The target is a Roadblock/LAMTOR2 domain-containing protein from a Chloroflexota bacterium, and the stretch used here may be one domain of a longer chain. The binder is a nanobody, a single antibody domain that meets its target mainly through three loops, CDR1, CDR2 and CDR3.

Target sequence: MAQTIAAQLDKTLNDFERNVPHVQATAVVSTDGLVIASRLPSDVEEDRIGAMGAAILSISTRSGRELERGEMVRVLIEGTEGYILIRSVGEYAILVALVEKEVRLGLLFYEAKKCIQLLREIL

Starting binder sequence: QVQLQESGGGLVQAGGSLRLSCKASGISSSKSISTWYRQAPGKERELVALITIRDITETVDSVKGRFTISRDNVQNTVYLEMNNLKPEDTAVYYCNAFVVRIVRHYWGQGTQVTVSS

This is the structural model for those sequences.
Amino acid sequence: MAQTIAAQLDKTLNDFERNVPHVQATAVVSTDGLVIASRLPSDVEEDRIGAMGAAILSISTRSGRELERGEMVRVLIEGTEGYILIRSVGEYAILVALVEKEVRLGLLFYEAKKCIQLLREIL
Amino acid sequence: QVQLQESGGGLVQAGGSLRLSCKASGISSSKSISTWYRQAPGKERELVALITIRDITETVDSVKGRFTISRDNVQNTVYLEMNNLKPEDTAVYYCNAFVVRIVRHYWGQGTQVTVSS
């Protein structure tokens, strides 16, 4: 069944959110920091999430390689109010997820990997 | 500066074949997701087929097995091979390129396909 790229991305993000309790927001952004698709609450600025996600992944990837940590798997930012998960999706895109502290990290990482595999097939 | 130019449309008898081309300039077809759409008079534009950056293809059920989308990166061109054409395939066909890195859609001007019975 063929659907638009926008519809396929939205379905994939929706399924990820349903499978992982405590996900607050998701976005697929380009490596240039532009938002391709998102499921954001109204108080989250789309432009900022895109720009921040791209910048953080870029710096983290270079740091990991320079310090000989190998290929980047994920960036996880832990704050007092929750986590930000950032992972590449192929060469040109990035998954960003905002999650609550109560999230089960093992489930989050497992489902994010599945989500990224599907996103790579769409993009 | 960016242009998509469709060609290859025309008049064809039912059961016949056509190959549409969408030649890109100003962007690389290999870094885009390309989609063919069609619009018959009085109807909404509908998706027909797409090809991803990784060359994964999808087609709608009504043309599955008859239409094939492909890409030639040397020619910077996306094709729609249409076989066993039916009168209901009559429409203006448009190509779209979505450049993922810059999140931009580009459209061609369309090419007419008319299938007579």

Residues are numbered straight along each chain, so binder numbers may differ from standard antibody numbering. The site joins the two ends of the target to its middle. M1, A2, Q3, T4, I5 and Q8 come from the start of the chain, and R120, E121, I122 and L123 from its end. Between them lie S30, T31, D32, L34, V35 and I36, with Y92 and A93 close by. Much of this surface is greasy, with a few charged and polar spots. Nothing here was measured in a laboratory: the structures and the binding outcomes are all computed.

Start with S34T + T52R + E58Q. Binder S34, in CDR1, has no steady contact with the target. T52, in CDR2, lightly touches the target's E121, I122 and L123, while E58, also in CDR2, rests on A2 and hydrogen-bonds to Q8. In which direction does the trio push binding?

Downward, by prediction, so the working design stays as it is. R52 gains hydrogen bonds to Q8 and to the backbone of E121 and I122, and Q58 keeps its bond to Q8. But binder I53, R54 and I56 lose contacts with Y92, R120 and E121. Perhaps the bulky arginine disturbs its neighbors.

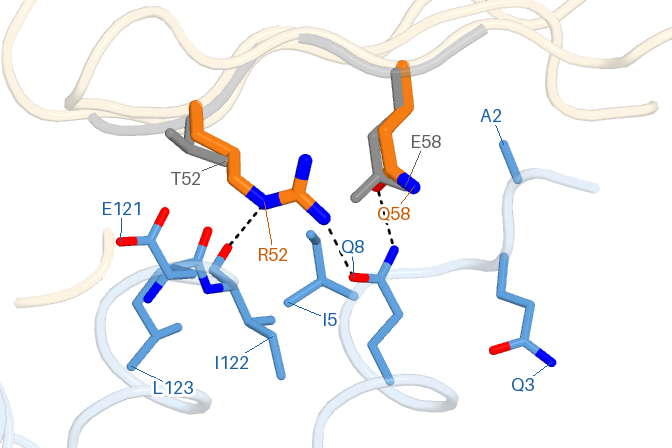
Binder changes T52R and E58Q near target residues Q8, E121 and I122, with old side chains in gray, new ones in orange and the target in blue. In every panel, a dashed line is a polar contact in that particular model; only those that persist from model to model count as bonds in the text.

Next comes R101L + V103M, both in CDR3. R101 forms a salt bridge with the target's D32, rests on D32 and Y92, and bonds to S30 through its own backbone. V103 sits against L34, V35 and I36. Can I order this variant without worrying about losing binding?

No, predicted binding likely drops a long way, and the working design is unchanged. The model no longer places the binder with confidence, so there are no new contacts to read. Longer methionine may fit poorly where compact valine sat, but the two changes are not separated.

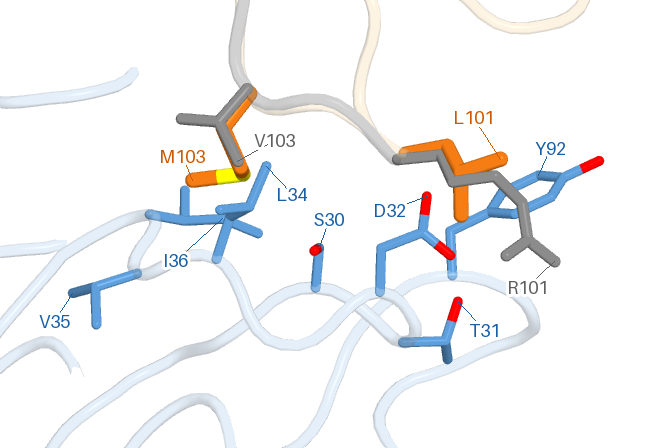
Binder changes R101L and V103M laid onto the earlier pose, near target residues D32, L34, I36 and Y92.

Now R54S + F98Y. CDR2's R54 lies along the target's R120, a neighbor of like charge, and CDR3's F98 rests on I36. Does the pair raise, lower or preserve binding to the target?

It lowers it, and by a large margin in the computed ranking; neither change is carried forward. Again the binder has no dependable placement. Tyrosine adds a polar group to a ring that faces greasy I36, which may hurt, though R54S could share the blame.

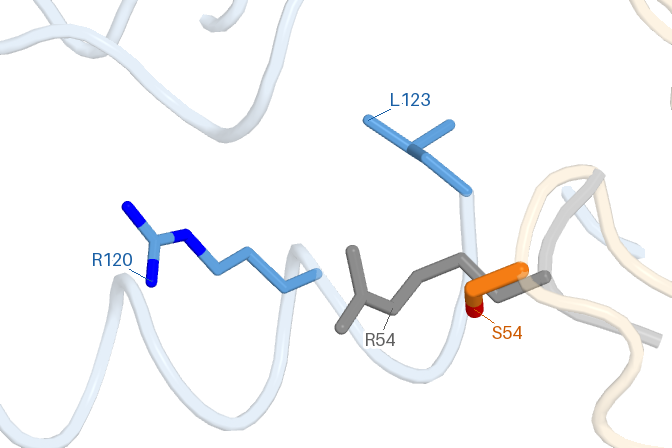
Binder change R54S near target residues R120 and L123.

I'm deciding whether to order the K31R variant. K31, in CDR1, only grazes the target's Y92, and arginine keeps its positive charge. Does it bind better or worse than the working design?

Worse; predicted binding falls sharply, and K31 stays. The pose becomes uncertain, which is striking for a single change at a lightly used position. Charge cannot be the reason, since it is the same. Arginine's greater bulk may be, but the contacts do not show it.

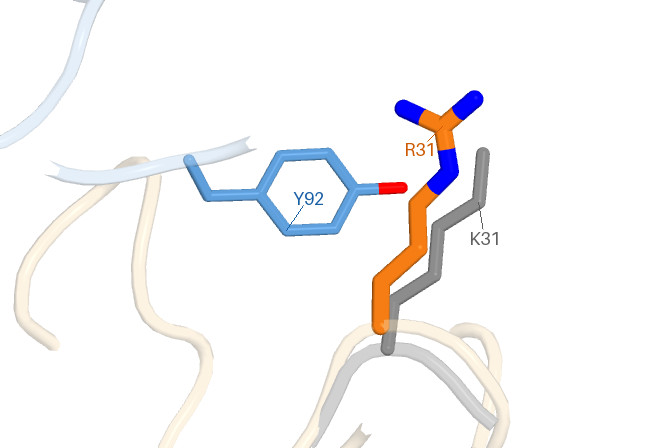
Binder change K31R near target residue Y92.

E58Q returns, this time alone. E58 still touches the target's A2 and hydrogen-bonds to Q8. Could you give me your best estimate of whether the change strengthens, weakens or preserves binding?

It strengthens it, by this computed estimate, and Q58 joins the working design. The listed contacts are identical: Q58 touches A2 and bonds to Q8. What changes is the charge, and a neutral side chain probably suits these uncharged neighbors better.

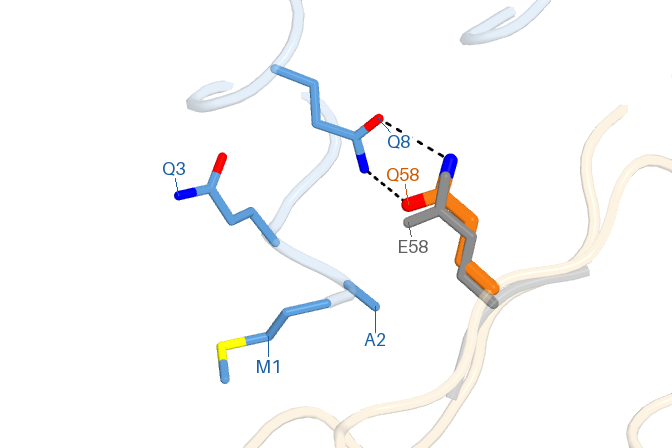
Binder change E58Q near target residues M1, A2, Q3 and Q8.

Consider I33N + R54N + R101S, one change in each CDR. I33 sits against the target's I5 and L123, R54 lies close to like-charged R120, and R101 holds D32 by a salt bridge, rests on Y92 and bonds to S30 through its backbone. What's the likely effect?

Likely a large loss in predicted binding, so all three are dropped. No reliable pose emerges. Polar asparagine is a poor match for greasy I5 and L123, a plausible part of the problem, but three changes at once leave the cause open.

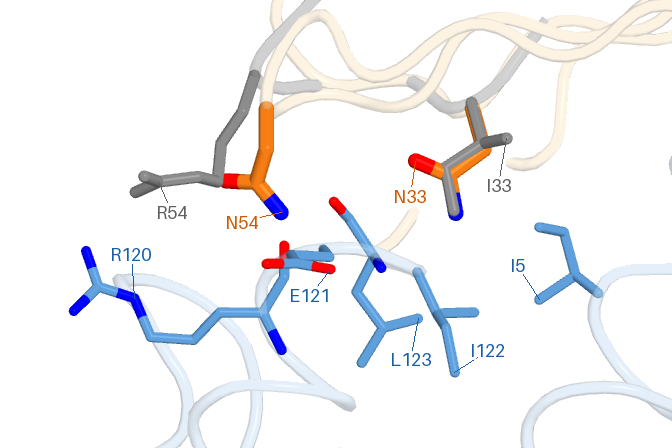
Binder changes I33N and R54N laid onto the earlier pose, near target residues I5, R120 and L123.

With K31Q + Q58Y, the old K31 rests on the target's Y92, and the old Q58 touches A2 and bonds to Q8. In which direction does the pair push binding?

Sharply downward, by prediction, and the working design keeps K31 and Q58. Q31 still rests on Y92, and F98 picks up I5. Y58, however, only brushes M1 and A2 and loses the bond to Q8, while binder L47 loses T4. The missing hydrogen bond may matter, though K31Q is not cleared.

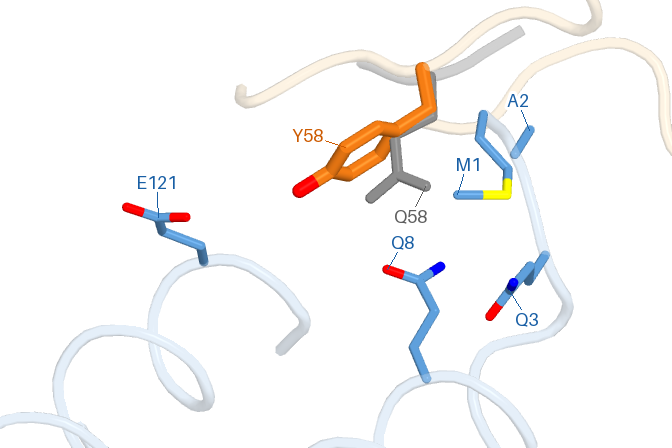
Binder change Q58Y near target residues M1, A2, Q8 and E121.

R101V + I102T changes two CDR3 neighbors. R101 has its salt bridge with the target's D32, its contact with Y92 and its backbone bond to S30; I102 lightly touches D32 and L34. Can I order this variant without worrying about losing binding?

Yes, binding should improve, according to the model, and both changes are carried forward. V101 keeps the backbone bond to S30 and the contacts with D32 and Y92, but not the salt bridge. T102 still grazes L34. The contacts do not explain the gain, and the two changes cannot be given separate credit.

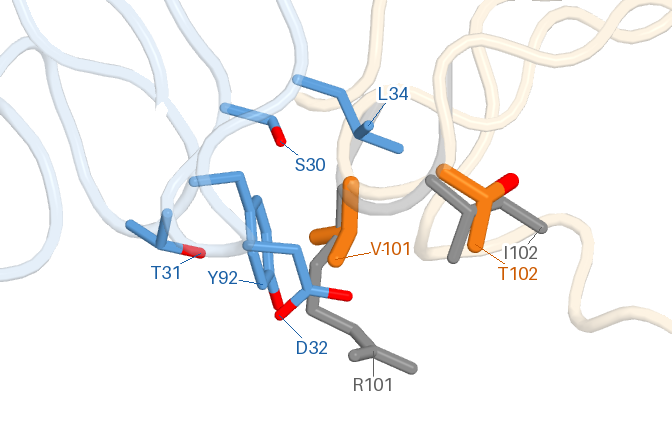
Binder changes R101V and I102T near target residues S30, D32, L34 and Y92.

The next variant is L50N + T52H + V101I. L50, in CDR2, rests on the target's I5; T52 lightly touches E121, I122 and L123; V101 rests on D32 and Y92 and bonds to S30 through its backbone. Does the trio raise, lower or preserve binding?

It lowers it, with a large predicted drop, and the working design stands. I101 keeps every contact of V101. H52 gains bonds to the backbone of E121 and I122, and N50 bonds to the backbone of Q3 but leaves I5. Giving up that greasy contact may cost something, yet the contacts alone do not account for so large a fall.

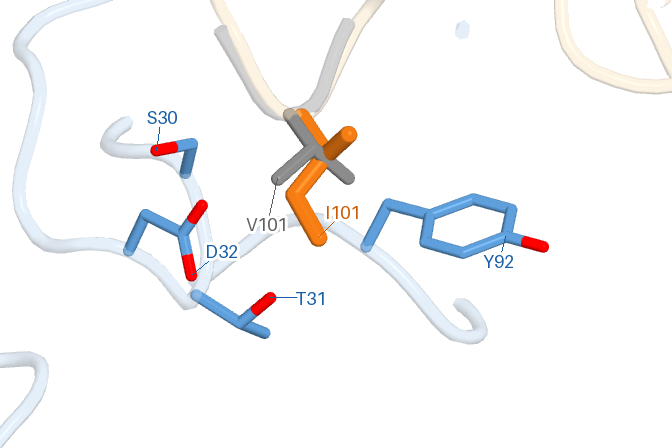
Binder change V101I near target residues S30, T31, D32 and Y92.

I'm deciding whether to order V101H, a single change. V101 rests on the target's D32 and Y92, and its backbone bonds to S30. Does the variant bind better or worse than the working design?

Worse; predicted binding drops, so valine stays. H101 keeps the backbone bond to S30, as its backbone is unaltered, but its side chain no longer rests on D32 or Y92. That lost contact is the likely reason.

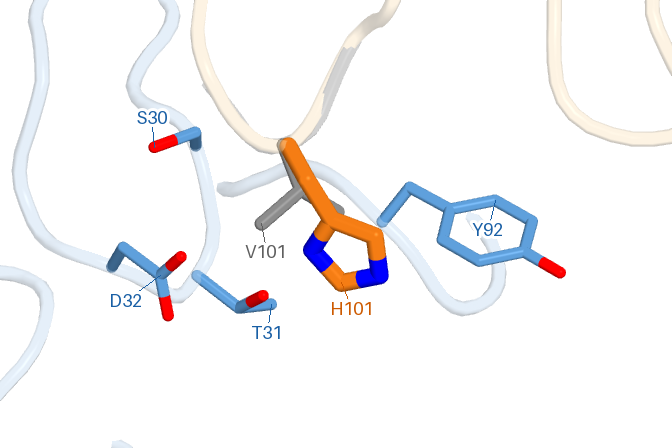
Binder change V101H near target residues S30, T31, D32 and Y92.

Take T52S + I53V + F98H. T52 makes light contact with the target's E121, I122 and L123, I53 rests on Y92, and F98 on I36. Could you give me your best estimate of whether the trio strengthens, weakens or preserves binding?

It weakens it greatly, by this computed estimate, and nothing is carried forward. The binder's placement is lost. Histidine is more polar than phenylalanine and probably suits greasy I36 less well, but the result belongs to all three changes.

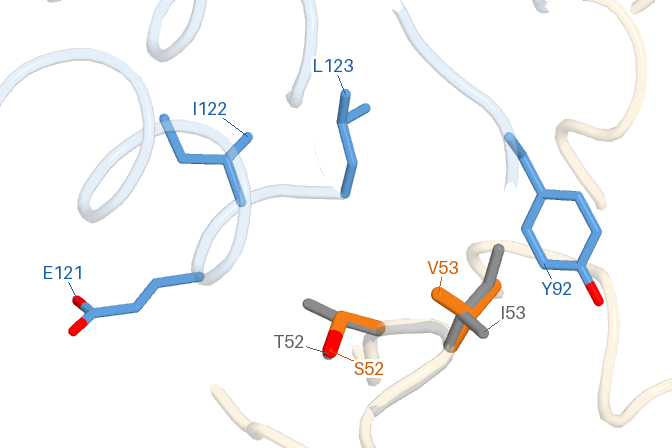
Binder changes T52S and I53V laid onto the earlier pose, near target residues Y92, E121, I122 and L123.

Q58M + T59I makes two neighboring CDR2 positions greasier. Q58 touches the target's A2 and bonds to Q8, while T59 only skims M1 and A2. What's the likely effect?

Likely a heavy loss in predicted binding, and the working design keeps both old residues. The model finds no trustworthy pose. Methionine cannot replace glutamine's side-chain hydrogen bond to Q8, a reasonable suspect, though T59I came with it.

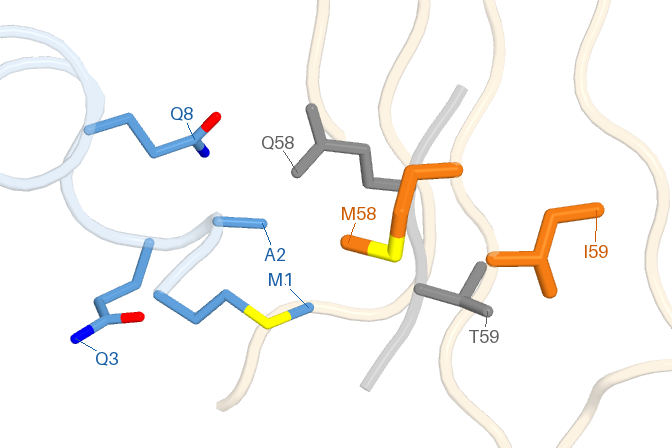
Binder changes Q58M and T59I near target residues M1, A2, Q3 and Q8.

Now I33V + T52S + V101R, which puts arginine back at 101. I33 rests on the target's I5 and L123, T52 lightly touches E121, I122 and L123, and V101 rests on D32 and Y92 with its backbone bond to S30. In which direction does the trio push binding?

Upward, by prediction, and all three join the working design. V33 now reaches I122 as well as I5 and L123, S52 stays in light contact, and R101 regains its salt bridge with D32. Around them, F98 gains I5 and Q58 bonds to the backbone of E121, while L47 loses A2 and T4 and Q58 loses A2. The opposite charges of R101 and D32 may help, but no single change can take the credit.

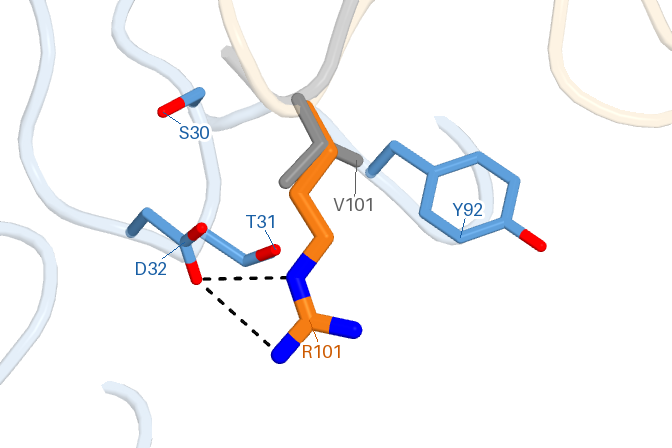
Binder change V101R near target residues S30, T31, D32 and Y92.

K31E + V33I reverses a charge and restores the original isoleucine. K31 rests on the target's Y92, and V33 on I5, I122 and L123. Can I order this variant without worrying about losing binding?

No, predicted binding likely drops by a large amount, so K31 and V33 stay. E31 still rests on Y92. I33 loses I122, and F98 loses L123. These modest losses explain only part of the fall, and the reversed charge may add to it.

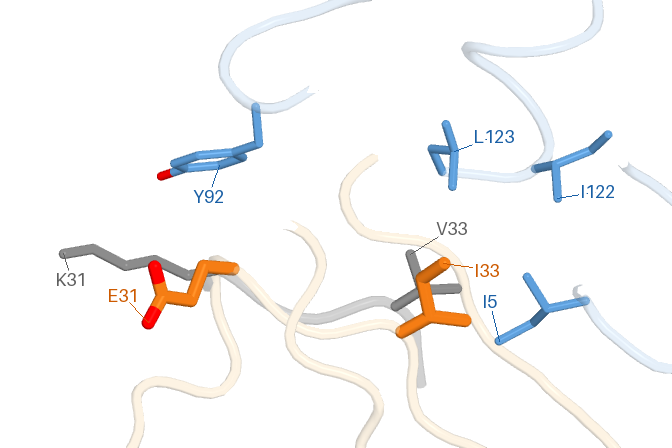
Binder changes K31E and V33I near target residues I5, Y92, I122 and L123.

K31D + R101L removes two positive charges. K31 rests on the target's Y92; R101 has its salt bridge with D32, its contact with Y92 and its backbone bond to S30. Does the pair raise, lower or preserve binding?

It lowers it, by prediction, and the working design is unchanged. D31 hydrogen-bonds to Y92, and L101 keeps the old contacts, adds T31 and loses the salt bridge. That loss cannot be the whole story, since R101V + I102T also gave it up and still came out ahead.

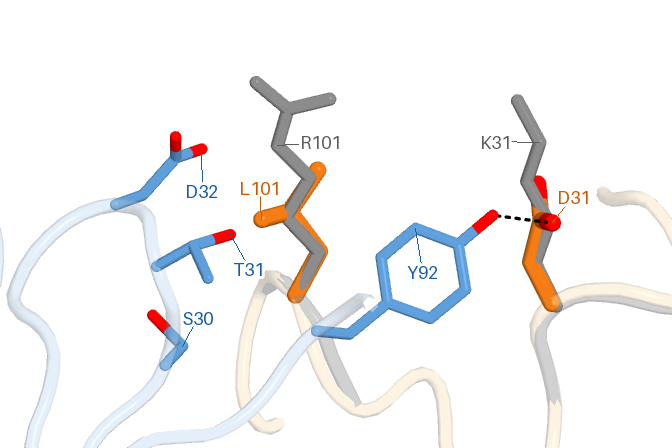
Binder changes K31D and R101L near target residues S30, T31, D32 and Y92.

I'm deciding whether to order V33I + F98E + R101H. V33 rests on the target's I5, I122 and L123, F98 on I5, I36 and L123, and R101 pairs with D32, touches Y92 and bonds to S30 through its backbone. Does the variant bind better or worse than the working design?

Worse; predicted binding falls far, and none of the changes is kept. No credible pose remains. A charged glutamate among three greasy residues is a likely contributor, though not an isolated one.

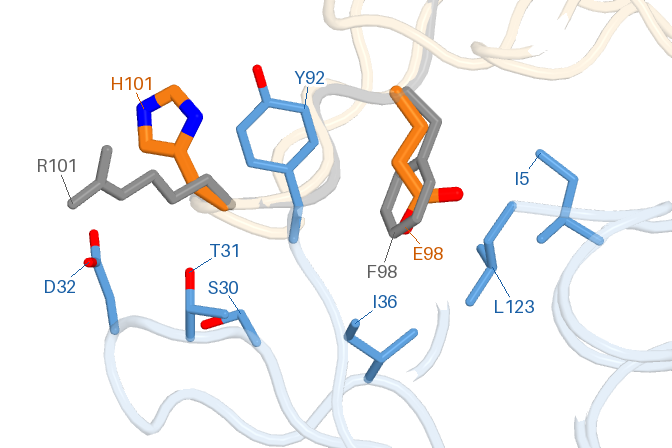
Binder changes F98E and R101H laid onto the earlier pose, near target residues I5, D32, I36 and L123.

V33I + F98I keeps both positions greasy. V33 rests on the target's I5, I122 and L123, and F98 on I5, I36 and L123. Could you give me your best estimate of whether the pair strengthens, weakens or preserves binding?

It weakens it severely, by this computed estimate, and V33 and F98 remain. The predicted pose falls apart. Isoleucine is smaller than phenylalanine and has no ring, so it may fill the space less well, but V33I could also contribute.

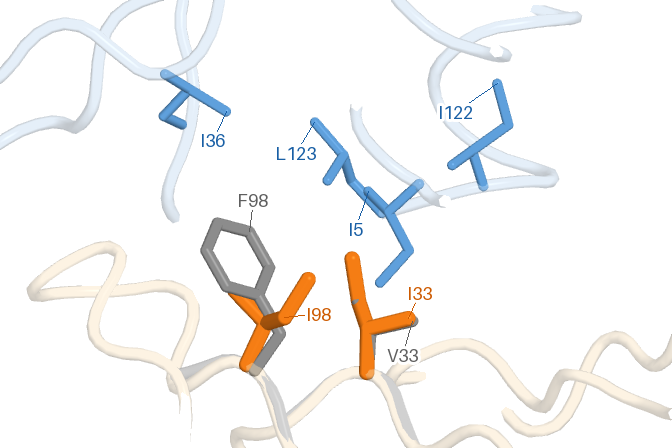
Binder changes V33I and F98I laid onto the earlier pose, near target residues I5, I36, I122 and L123.

The best design overall is therefore the one set by I33V + T52S + V101R. Compared with the start, it carries I33V, T52S, E58Q and I102T, with R101 back in place, and it is predicted to bind far better.

Final binder sequence: QVQLQESGGGLVQAGGSLRLSCKASGISSSKSVSTWYRQAPGKERELVALISIRDITQTVDSVKGRFTISRDNVQNTVYLEMNNLKPEDTAVYYCNAFVVRTVRHYWGQGTQVTVSS

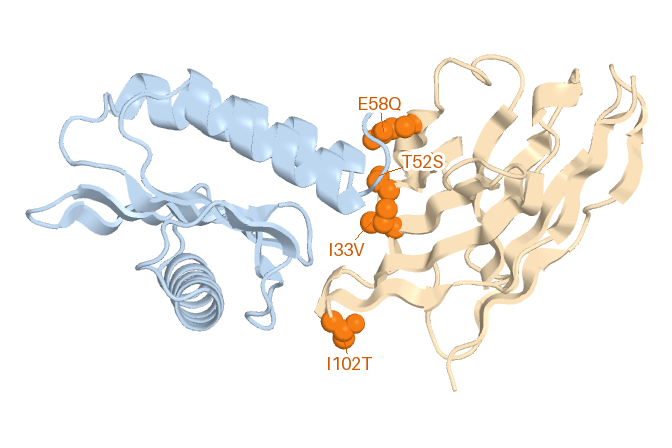
The whole final complex, with the target in pale blue, the binder in pale orange and the side chains that differ from the start as orange spheres.

What does this target want from a binder? At 98, the predictions favor phenylalanine, which rests on the target's I5, I36 and L123. Tyrosine, histidine, glutamate and isoleucine all appear in variants that fall far, though always beside other changes. At 33, they favor a compact greasy residue. Valine is in the best design, isoleucine served the earlier ones, and asparagine appears only in a losing group.

At 58, the favored side chain is neutral and can hydrogen-bond to Q8. Glutamine beats glutamate on its own, while tyrosine and methionine lose in company. At 101, arginine facing D32 is in the best design, but valine was also accepted along the way. Histidine loses alone, and leucine loses in both of its pairings.

Lysine is the safest choice at 31. Even arginine alone is predicted to do much worse, and glutamine, glutamate and aspartate all sit in losing pairs. At 52, small serine or threonine looks safer than arginine or histidine, though none was tested alone. Valine at 103, against L34, V35 and I36, is also worth keeping, on thinner evidence.

Above all, the predictions warn against putting polar or charged groups on the greasy patch around I5, I36 and L123, and against judging a change by its contact list alone.